The target is 3-deoxy-D-manno-octulosonate 8-phosphate phosphatase KdsC from Pseudomonadota.

Target sequence (residues cited without a prefix): MNENYPSTVIKAAQKIKILILDVDGVMTDGRLYYGNNGEELKAFDIQDGLGIKLLQRAGIKIGIITGRTSKLLKRRADELNIDTVIQGREDKLDALDEILSHESIDLSEIAFMGDDLPDLAVIRRVGLGITPANGNHILASQALWQTKKAGGNGAVREVAELILGAQGKLDSLLASYQ

Starting antibody Fv (heavy chain H:, light chain L:, each numbered sequentially): VH: QVQLQESGPGLVKPSETLSLTCTVSGFSEDRQAAHWVRQAPGKGLEWLGVIFGDKKPHYNTPFTSRLTISVDTSKNQFSLKLSSVTAADTAVYYCARPLPEPKHHWGQGTLVTVSS VL: EIVLTQSPDFQSVTPKEKVTITCRASQSVKMQLHWYQQKPDQSPKLLIKHTDILVSGIPSRFSGSGSGTDFTLTINSLEAEDAATYYCQQRYKRVWTFGQGTKLEIK

Co-folded model of the target and the binder:
């Protein structure tokens, strides 16, 4: 396991009860794929999917806040049993406040991963603000952690393992595959 | 537009239970939450507790033995009960929404006087 | 448990002067510090959310700054109508905490 995290990151990860994700540039590589007949494609990382399922097995909730609207995202969220999905919202902090108005969760118990400036306000305010390797340089300077993996290429899986490892749950979950 | 209104008896005798209701209008979601805050005359704001849509209350530590907060989702009503009151519990009682909205996220408040 | 300490408790001020009120948290609340104004016999009114975001309809003479444990509310050119008690509040935890209040009076 990659266990060379600063103590501040480990302490924050120990408190996490929900991971909230941006989509483009986090769950995907940030590329937009359009077809001449109105087709739109998104590429998700399959190993990120298992990371999300492992978090859910450990009792950690998953949420999504994205500025874009996509039926493809809805399909992927359904596949992963993610019930908290907010689309079409560039006002990420207000969207987060809406989630919190209904949930018994402290900001210190939230991890948020985002890659660009609409995510900055949230990253600065949650207990574990994270940006992927491809994150904008301003986010990289202000997030508590920047992943080694890029969005759409294992960044979400890396965060899942960080959180599960910090909570002492990773080894038992991995043992079921050995 | 969401509005909150506190209601209940204005006068309560010592040692009895103070009972208040907060009615929320203009908001129809079934996962509502509300905070309760009070303010004694001439004093600062004192947070009492909160209840969320999962119906799990959280109380300010000094009040854990005397305070009950509940919700009736069918009526969009939040309730507060404070037992064994004394004159020190005389205050204006407010309910408030969790969201930091620009308007009407606090009720008008209701004065409860504890006196014989 | 997070404690918020405001300074000063009371200030008598002249119109058009700049007023600064501070709020110190016993532990980091990141940027989740809000400011309220309360006039006599009224409910608290939100002025600034999330440290430095001015609420719609609030005059631009109000501003907020800070992060972590140290926060400031500034009134650049005090108006007579600004005589009130001001409270800071943290929402980093679902357990709210308020500062003790700062009362401003007009000389």
């Amino acid at each position: 396991m990659n266990e060379n995290y600063p103590s501040t990151v480990i302490k924050a990860a120990q408190k996490i009860k929900i991971l909230i994700l941006d989509v483009d540039g986090v769950m995907t590589d940030g590329r937009l794929y359009y077809g001449n007949n109105g087709e739109e494609l998104k590429a998700f990382d399959i190993q990120d999917g298992l990371g999300i399922k492992l978090l859910q097995r450990a009792g950690i909730k998953i949420g999504i806040i994205t500025g874009r609207t996509s039926k493809l995202l809805k399909r992927r969220a359904d596949e992963l049993n993610i019930d908290t999905v907010i689309q079409g919202r560039e006002d990420k902090l207000d969207a987060l406040d809406e989630i919190l108005s209904h949930e018994s969760i402290d900001l210190s118990e939230i991890a948020f991963m985002g890659d660009d400036l609409p995510d900055l306000a949230v990253i600065r305010r949650v207990g574990l603000g994270i940006t992927p390797a491809n994150g904008n340089h301003i986010l990289a300077s202000q997030a508590l952690w920047q992943t080694k993996k890029a969005g759409g290429n294992g960044a979400v899986r890396e965060v899942a393992e960080l959180i599960l490892g910090a909570q002492g749950k990773l080894d038992s979950l991995l043992a079921s595959y050995q | 537009q969401v509005q909150l209104q506190e209601s209940g008896p204005g006068l309560v005798k010592p040692s009895e239970t103070l009972s208040l209701t907060c009615t929320v209008s203009g908001f129809s979601e079934d996962r509502q939450a509300a905070h309760w805050v009070r303010q004694a005359p001439g004093k600062g704001l004192e947070w009492l507790g909160v209840i969320f849509g999962d119906k799990k209350p959280h109380y300010n530590t000094p009040f854990t033995s005397r305070l009950t907060i509940s919700v009736d989702t069918s009526k969009n009503q939040f309730s507060l009960k404070l037992s064994s009151v004394t004159a020190a519990d005389t205050a204006v009682y407010y309910c408030a929404r969790p969201l930091p909205e620009p308007k009407h996220h606090w009720g008008q408040g209701t004065l409860v006087t504890v006196s014989s | 448990e997070i404690v918020l300490t405001q300074s000063p408790d009371f200030q008598s001020v002249t119109p058009k002067e700049k007023v600064t009120i501070t709020c110190r948290a016993s532990q980091s609340v990141k940027m989740q510090l809000h400011w309220y104004q309360q006039k006599p016999d009224q409910s608290p009114k939100l002025l600034i959310k999330h440290t430095d975001i001015l609420v719609s309809g609030i005059p631009s003479r109000f501003s907020g700054s800070g992060s972590g444990t140290d926060f400031t509310l500034t009134i650049n050119s005090l108006e007579a109508e600004d005589a009130a008690t001001y409270y800071c509040q943290q929402r980093y935890k679902r357990v709210w905490t308020f500062g003790q209040g700062t009362k401003l009076e007009i000389k």

All structures and outcomes below are computational predictions, not laboratory measurements.

## Candidate 1

The starting design, the initial incumbent, receives L:Q32Y + L:R94M. L:Gln32 touches Leu107 and hydrogen-bonds to Arg125, while L:Arg94 forms salt bridges with Asp106 and Glu109. The pair is predicted to be strongly affinity-reducing, and no reliable pose emerges. Lost polar contacts may be responsible, but neither mutation is isolated.

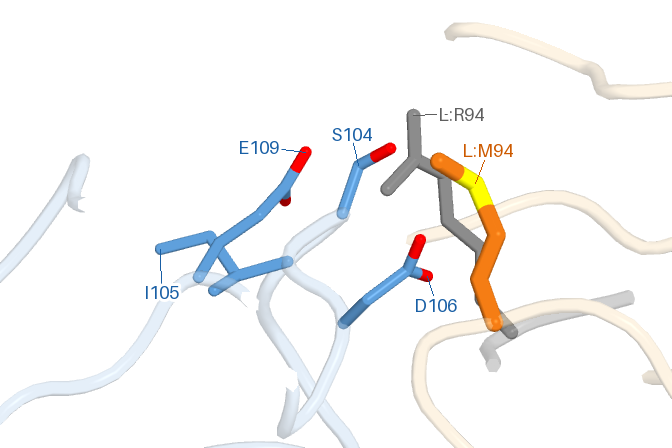
L:R94M overlaid on the incumbent's pose, with the old side chain gray, the new one orange, and target residues including Asp106 and Glu109 blue. Throughout, dashed lines are the polar contacts of just the one model drawn; some don't hold up in repeat predictions, and the text doesn't count them.

## Candidate 2

H:F52I replaces a CDR-H2 ring that rests against Glu103 and Ser104 in a target loop. With this mutation, engagement is expected to be impaired. The complex cannot be placed with confidence, but a branched side chain plausibly covers the loop less well than a flat ring.

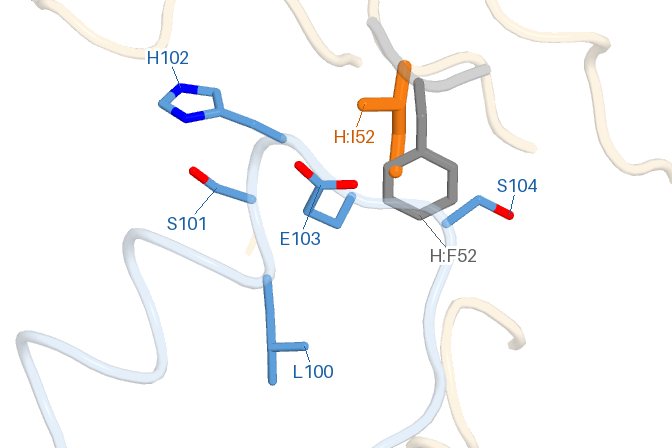
H:F52I overlaid on the incumbent's pose, beside target residues Leu100 to Ser104.

## Candidate 3

H:F52N substitutes a small amide for the same ring over Glu103 and Ser104. Predicted binding is sharply down, and the pose is uncertain. The larger penalty than with isoleucine suggests that nonpolar bulk matters here.

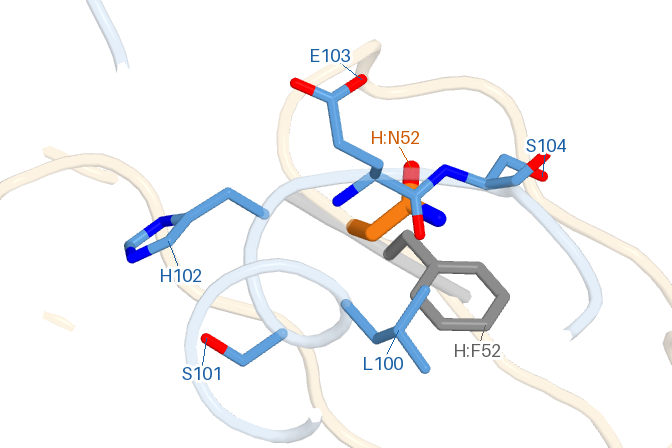
H:F52N beside target residues Leu100 to Ser104.

## Candidate 4

L:M31D puts an acid in CDR-L1 where methionine lies against Arg125. The change seems to hurt modelled binding badly, leaving no dependable pose. Although the charges are complementary, aspartate may be too short and polar to replace methionine's packing along the arginine.

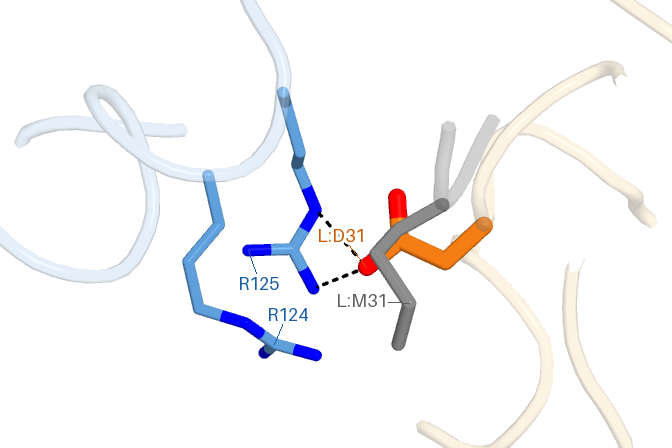
L:M31D near target Arg124 and Arg125.

## Candidate 5

H:F52L exchanges the ring contacting Glu103 and Ser104 for leucine. Against the incumbent, the prediction is worse, with the binding geometry unresolved. Together with the isoleucine result, this suggests that hydrophobicity alone cannot replace phenylalanine's size and shape.

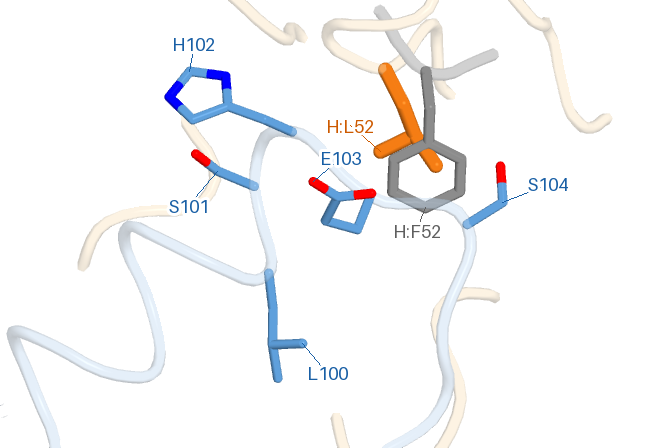
H:F52L beside target residues Leu100 to Ser104.

## Candidate 6

L:M31I + L:R91Y alters the methionine against Arg125 and a CDR-L3 arginine that grazes Leu107. This sequence is predicted to bind much more loosely. With no trustworthy pose, the cost of branching at L:31 cannot be separated from that of replacing L:Arg91.

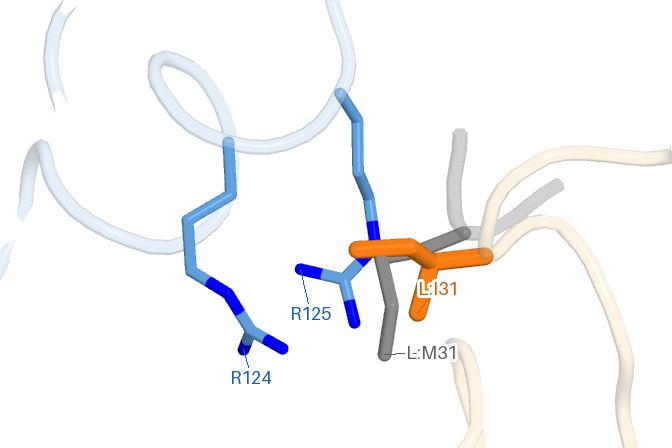
L:M31I near target Arg124 and Arg125.

## Candidate 7

H:H58K + L:Y92F changes CDR-H2 and CDR-L3. H:His58 hydrogen-bonds to Ser104, while L:Tyr92 contacts Leu107 and Ser108 and shares a backbone hydrogen bond with Leu107. The pair is predicted to be strongly affinity-enhancing, and this candidate becomes the incumbent.

H:Lys58 makes no persistent contact, and L:Phe92 only brushes Asp106 and Ser108. Elsewhere, H:Gly53 gains a backbone hydrogen bond with His102, L:Gln32 a hydrogen bond to Asp106, and L:Asp52 a salt bridge with Arg124, while L:Lys30 releases Arg125 and Val126. The benefit may come from a resettled interface, and neither mutation can be credited alone.

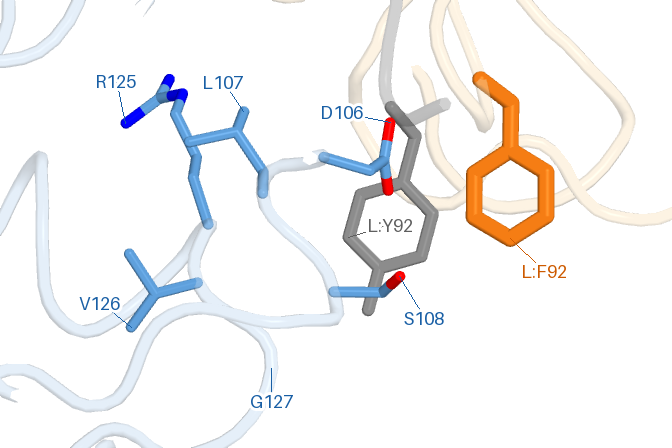
L:Y92F with target Asp106 to Ser108 and Arg125 to Gly127.

## Candidate 8

H:E29N + H:F52Q replaces a CDR-H1 glutamate hydrogen-bonded to His102 and the ring now spanning His102, Glu103 and Ser104. Engagement is expected to be severely impaired, and no convincing pose is found. The result fits the earlier cost of a polar residue at H:52, although H:E29N may contribute.

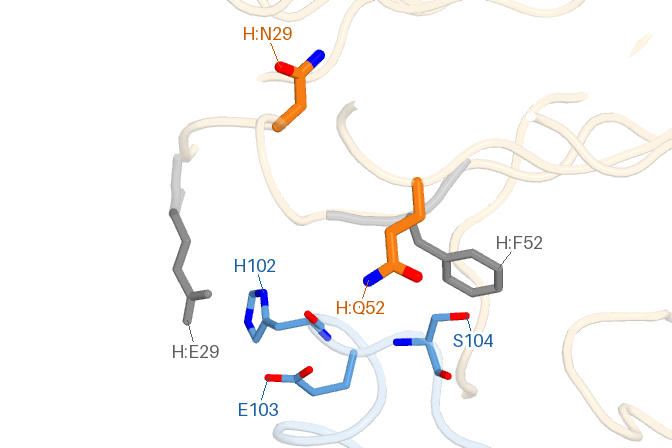
H:F52Q and H:E29N near target His102, Glu103 and Ser104.

## Candidate 9

H:R31K changes a CDR-H1 arginine that forms a salt bridge with Glu103 and hydrogen-bonds through its backbone to His102. Predicted binding is up, so the mutation joins H:H58K + L:Y92F in the incumbent. Lysine packs against His102 without either polar contact, and L:Arg94 loses its packing against Leu100. These contacts do not readily explain the gain.

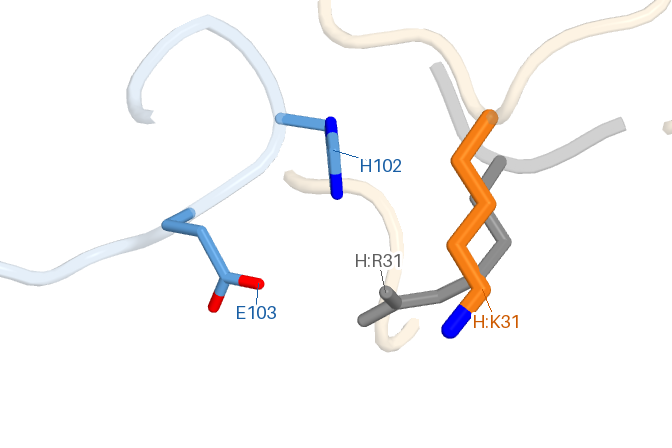
H:R31K beside target His102 and Glu103.

## Candidate 10

L:R94Y replaces a CDR-L3 arginine that now hydrogen-bonds to the backbones of Leu100 and Glu103 and lies along Ser104 to Asp106. The change appears to hurt predicted binding greatly. Tyrosine keeps the packing but bonds to Glu109 and the Ser104 backbone instead, while H:Phe52 and H:Gly53 lose His102. Arginine's long reach to backbone carbonyls may help seat the whole loop.

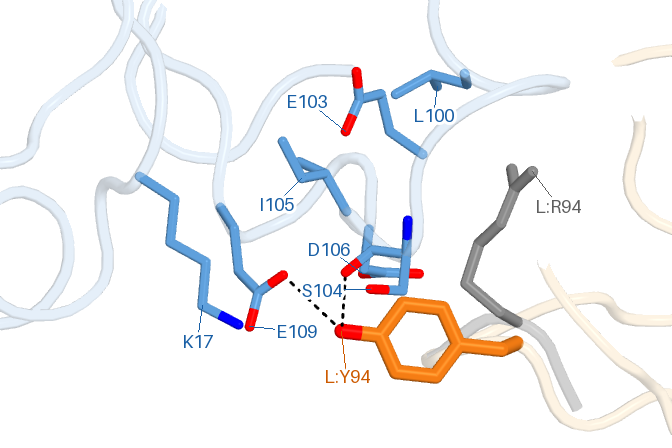
L:R94Y among target residues including Leu100, Glu103, Ser104 and Glu109.

## Candidate 11

H:F52L + H:P100D changes the ring over His102 to Ser104 and a CDR-H3 proline against the helix residues Asp94 and Glu98. The prediction is far worse than for the incumbent. H:Leu52 only skims Ser104, H:Asp100 sits close to Asp97, and L:Arg94 loses its loop packing. Charge repulsion probably compounds the cost already seen for leucine.

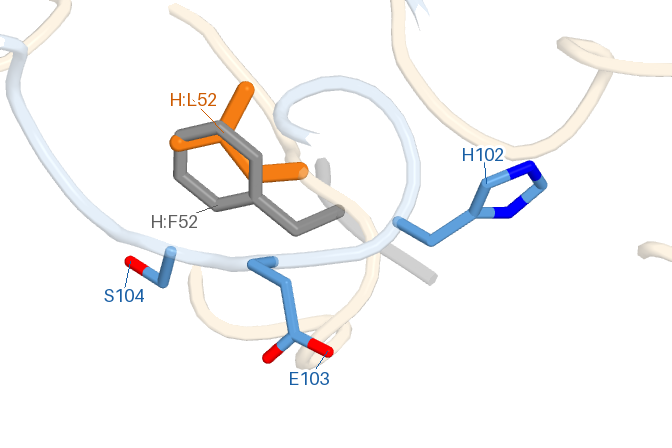
H:F52L beside target His102, Glu103 and Ser104.

## Candidate 12

L:Q32A shortens the glutamine that hydrogen-bonds to Asp106 and rests on Leu107. This sequence is computed to bind far more loosely. Alanine scarcely reaches Leu107, H:Phe52 and H:Gly53 lose His102, and L:Ile53 loses Arg125. New backbone hydrogen bonds elsewhere apparently cannot make up for glutamine's length and amide.

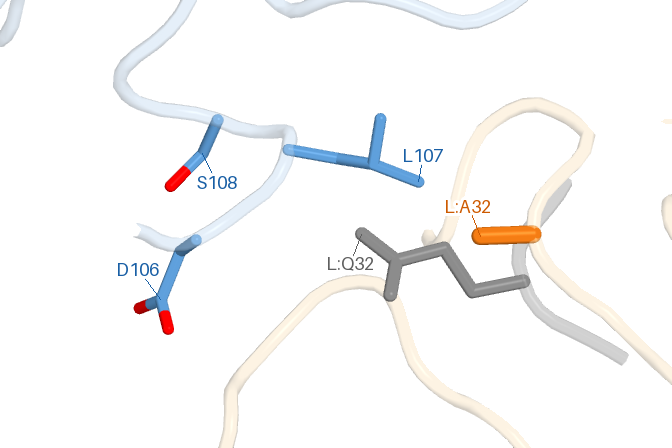
L:Q32A near target Asp106, Leu107 and Ser108.

## Candidate 13

H:D54N + L:V55M alters a CDR-H2 aspartate that grazes His102 and a CDR-L2 valine with no lasting target contact. The pair is predicted to be strongly affinity-reducing. Neither new residue steadily engages the target, and H:Phe52 loses His102, although L:Lys49 and L:His50 gain contacts with Asp97. The cause is unclear and may be indirect.

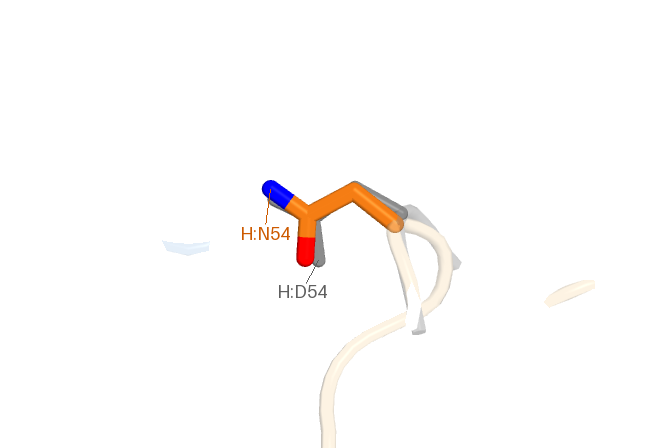
H:D54N, with no target residue close enough to be drawn.

## Candidate 14

H:Q32A + H:D54N changes CDR-H1 and CDR-H2 residues that both lightly touch His102. Engagement is expected to be impaired. H:Ala32 brushes Ser101 and His102, and H:Asn54 makes no stable contact. New hydrogen bonds from H:Ala33 and L:Arg94 to the target backbone seem not to offset the separation of H:Phe52 and H:Gly53 from His102.

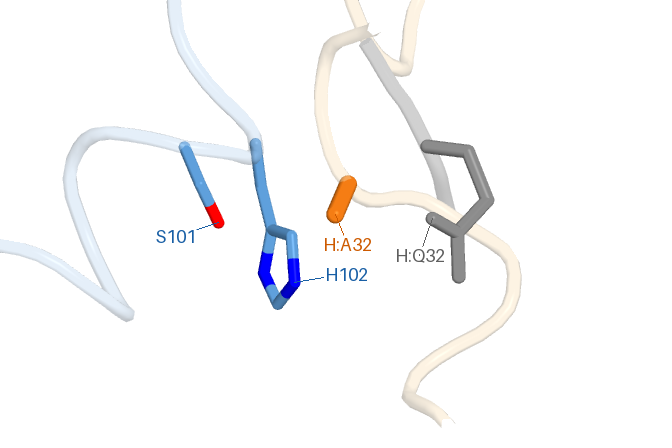
H:Q32A near target Ser101 and His102.

## Candidate 15

H:D54N + H:P98S replaces the aspartate near His102 and a CDR-H3 proline resting on Ser101. Predicted binding is far down. H:Asn54 still grazes His102, but H:Ser98 leaves Ser101, and H:Phe52 and H:Gly53 again lose His102. Removing proline may loosen CDR-H3. All three candidates with H:D54N fare worse, yet none tests it alone.

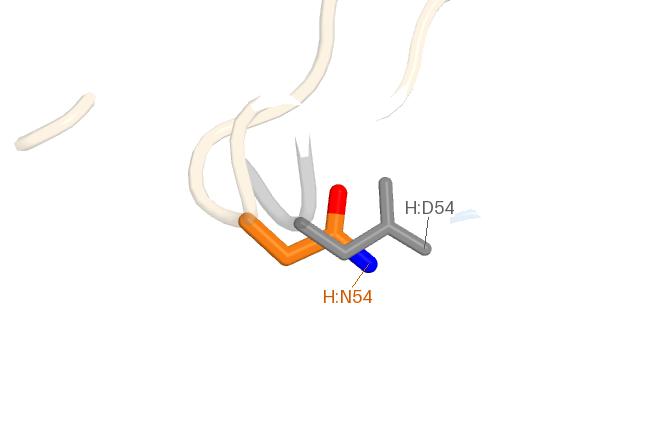
H:D54N, with no target residue within drawing range.

## Candidate 16

L:R94H substitutes histidine for the arginine bonded to the Leu100 and Glu103 backbones. The change seems to hurt modelled binding severely. Histidine retains the loop packing but bonds to the Ser104 and Ile105 backbones, while H:Phe52 and H:Gly53 lose His102. As with tyrosine, a ring apparently cannot reproduce arginine's reach and hydrogen-bond geometry.

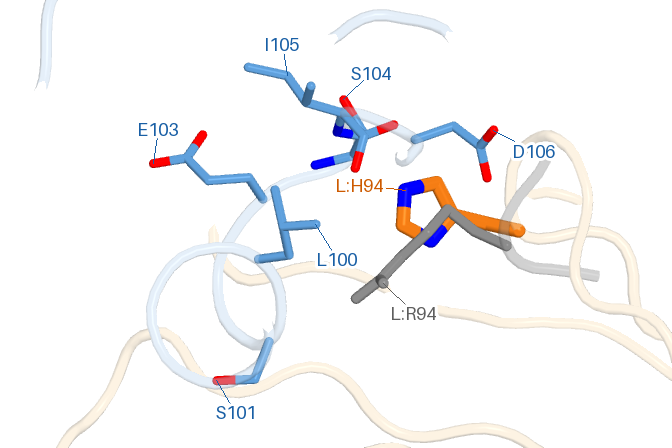
L:R94H among target residues including Leu100, Glu103, Ser104 and Ile105.

## Candidate 17

L:I53D introduces an acid in CDR-L2 where isoleucine packs against Arg125. This sequence is predicted to bind much more loosely, and its placement is unreliable. As with L:M31D, nonpolar contact with Arg125 may be worth more than a nearby opposite charge.

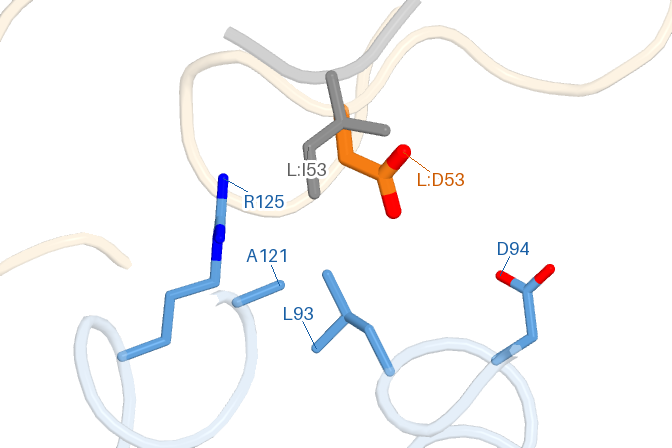
L:I53D near target Leu93, Asp94, Ala121 and Arg125.

## Final design and what the predictions favor

The best design is candidate 9, which carries H:R31K + H:H58K + L:Y92F. It is predicted to bind far better than the starting design, with a confidently modelled interface.

Final sequence: VH: QVQLQESGPGLVKPSETLSLTCTVSGFSEDKQAAHWVRQAPGKGLEWLGVIFGDKKPKYNTPFTSRLTISVDTSKNQFSLKLSSVTAADTAVYYCARPLPEPKHHWGQGTLVTVSS VL: EIVLTQSPDFQSVTPKEKVTITCRASQSVKMQLHWYQQKPDQSPKLLIKHTDILVSGIPSRFSGSGSGTDFTLTINSLEAEDAATYYCQQRFKRVWTFGQGTKLEIK

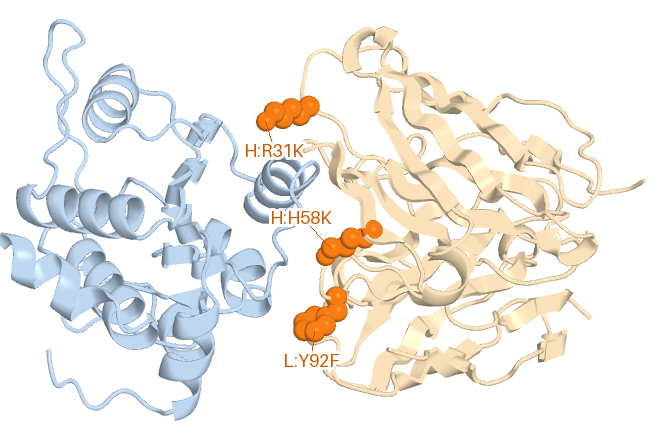
The final complex, with the target pale blue, the binder pale orange and side chains that differ from the start as orange spheres.

Along the target loop from His102 to Leu107, the predictions favor an aromatic ring at H:52, a long hydrogen-bond donor (arginine) at L:94 and a glutamine amide at L:32. Contact of H:Phe52 and H:Gly53 with His102 appears worth protecting, since many weaker candidates lose it. Lysine is preferred to arginine at H:31, and H:Lys58 and L:Phe92 are favored as a pair despite little direct contact.

At the basic patch of Arg124 and Arg125, the favored design combines nonpolar packing from L:Met31 and L:Ile53 with salt bridges from L:Asp52. On the acidic helix, L:Lys49 pairs with Asp94 and L:His50 hydrogen-bonds to Asp97. The roles of these three polar residues rest on modelled contacts alone. H:Pro98 and H:Pro100 pack against the same helix and are varied only in combination with other mutations.

The predictions disfavor aliphatic or amide side chains at H:52, tyrosine or histidine at L:94, truncation at L:32, and aspartate in place of the nonpolar residues against Arg125. Less certainly, they argue against an acid at H:100, serine at H:98 and asparagine at H:54.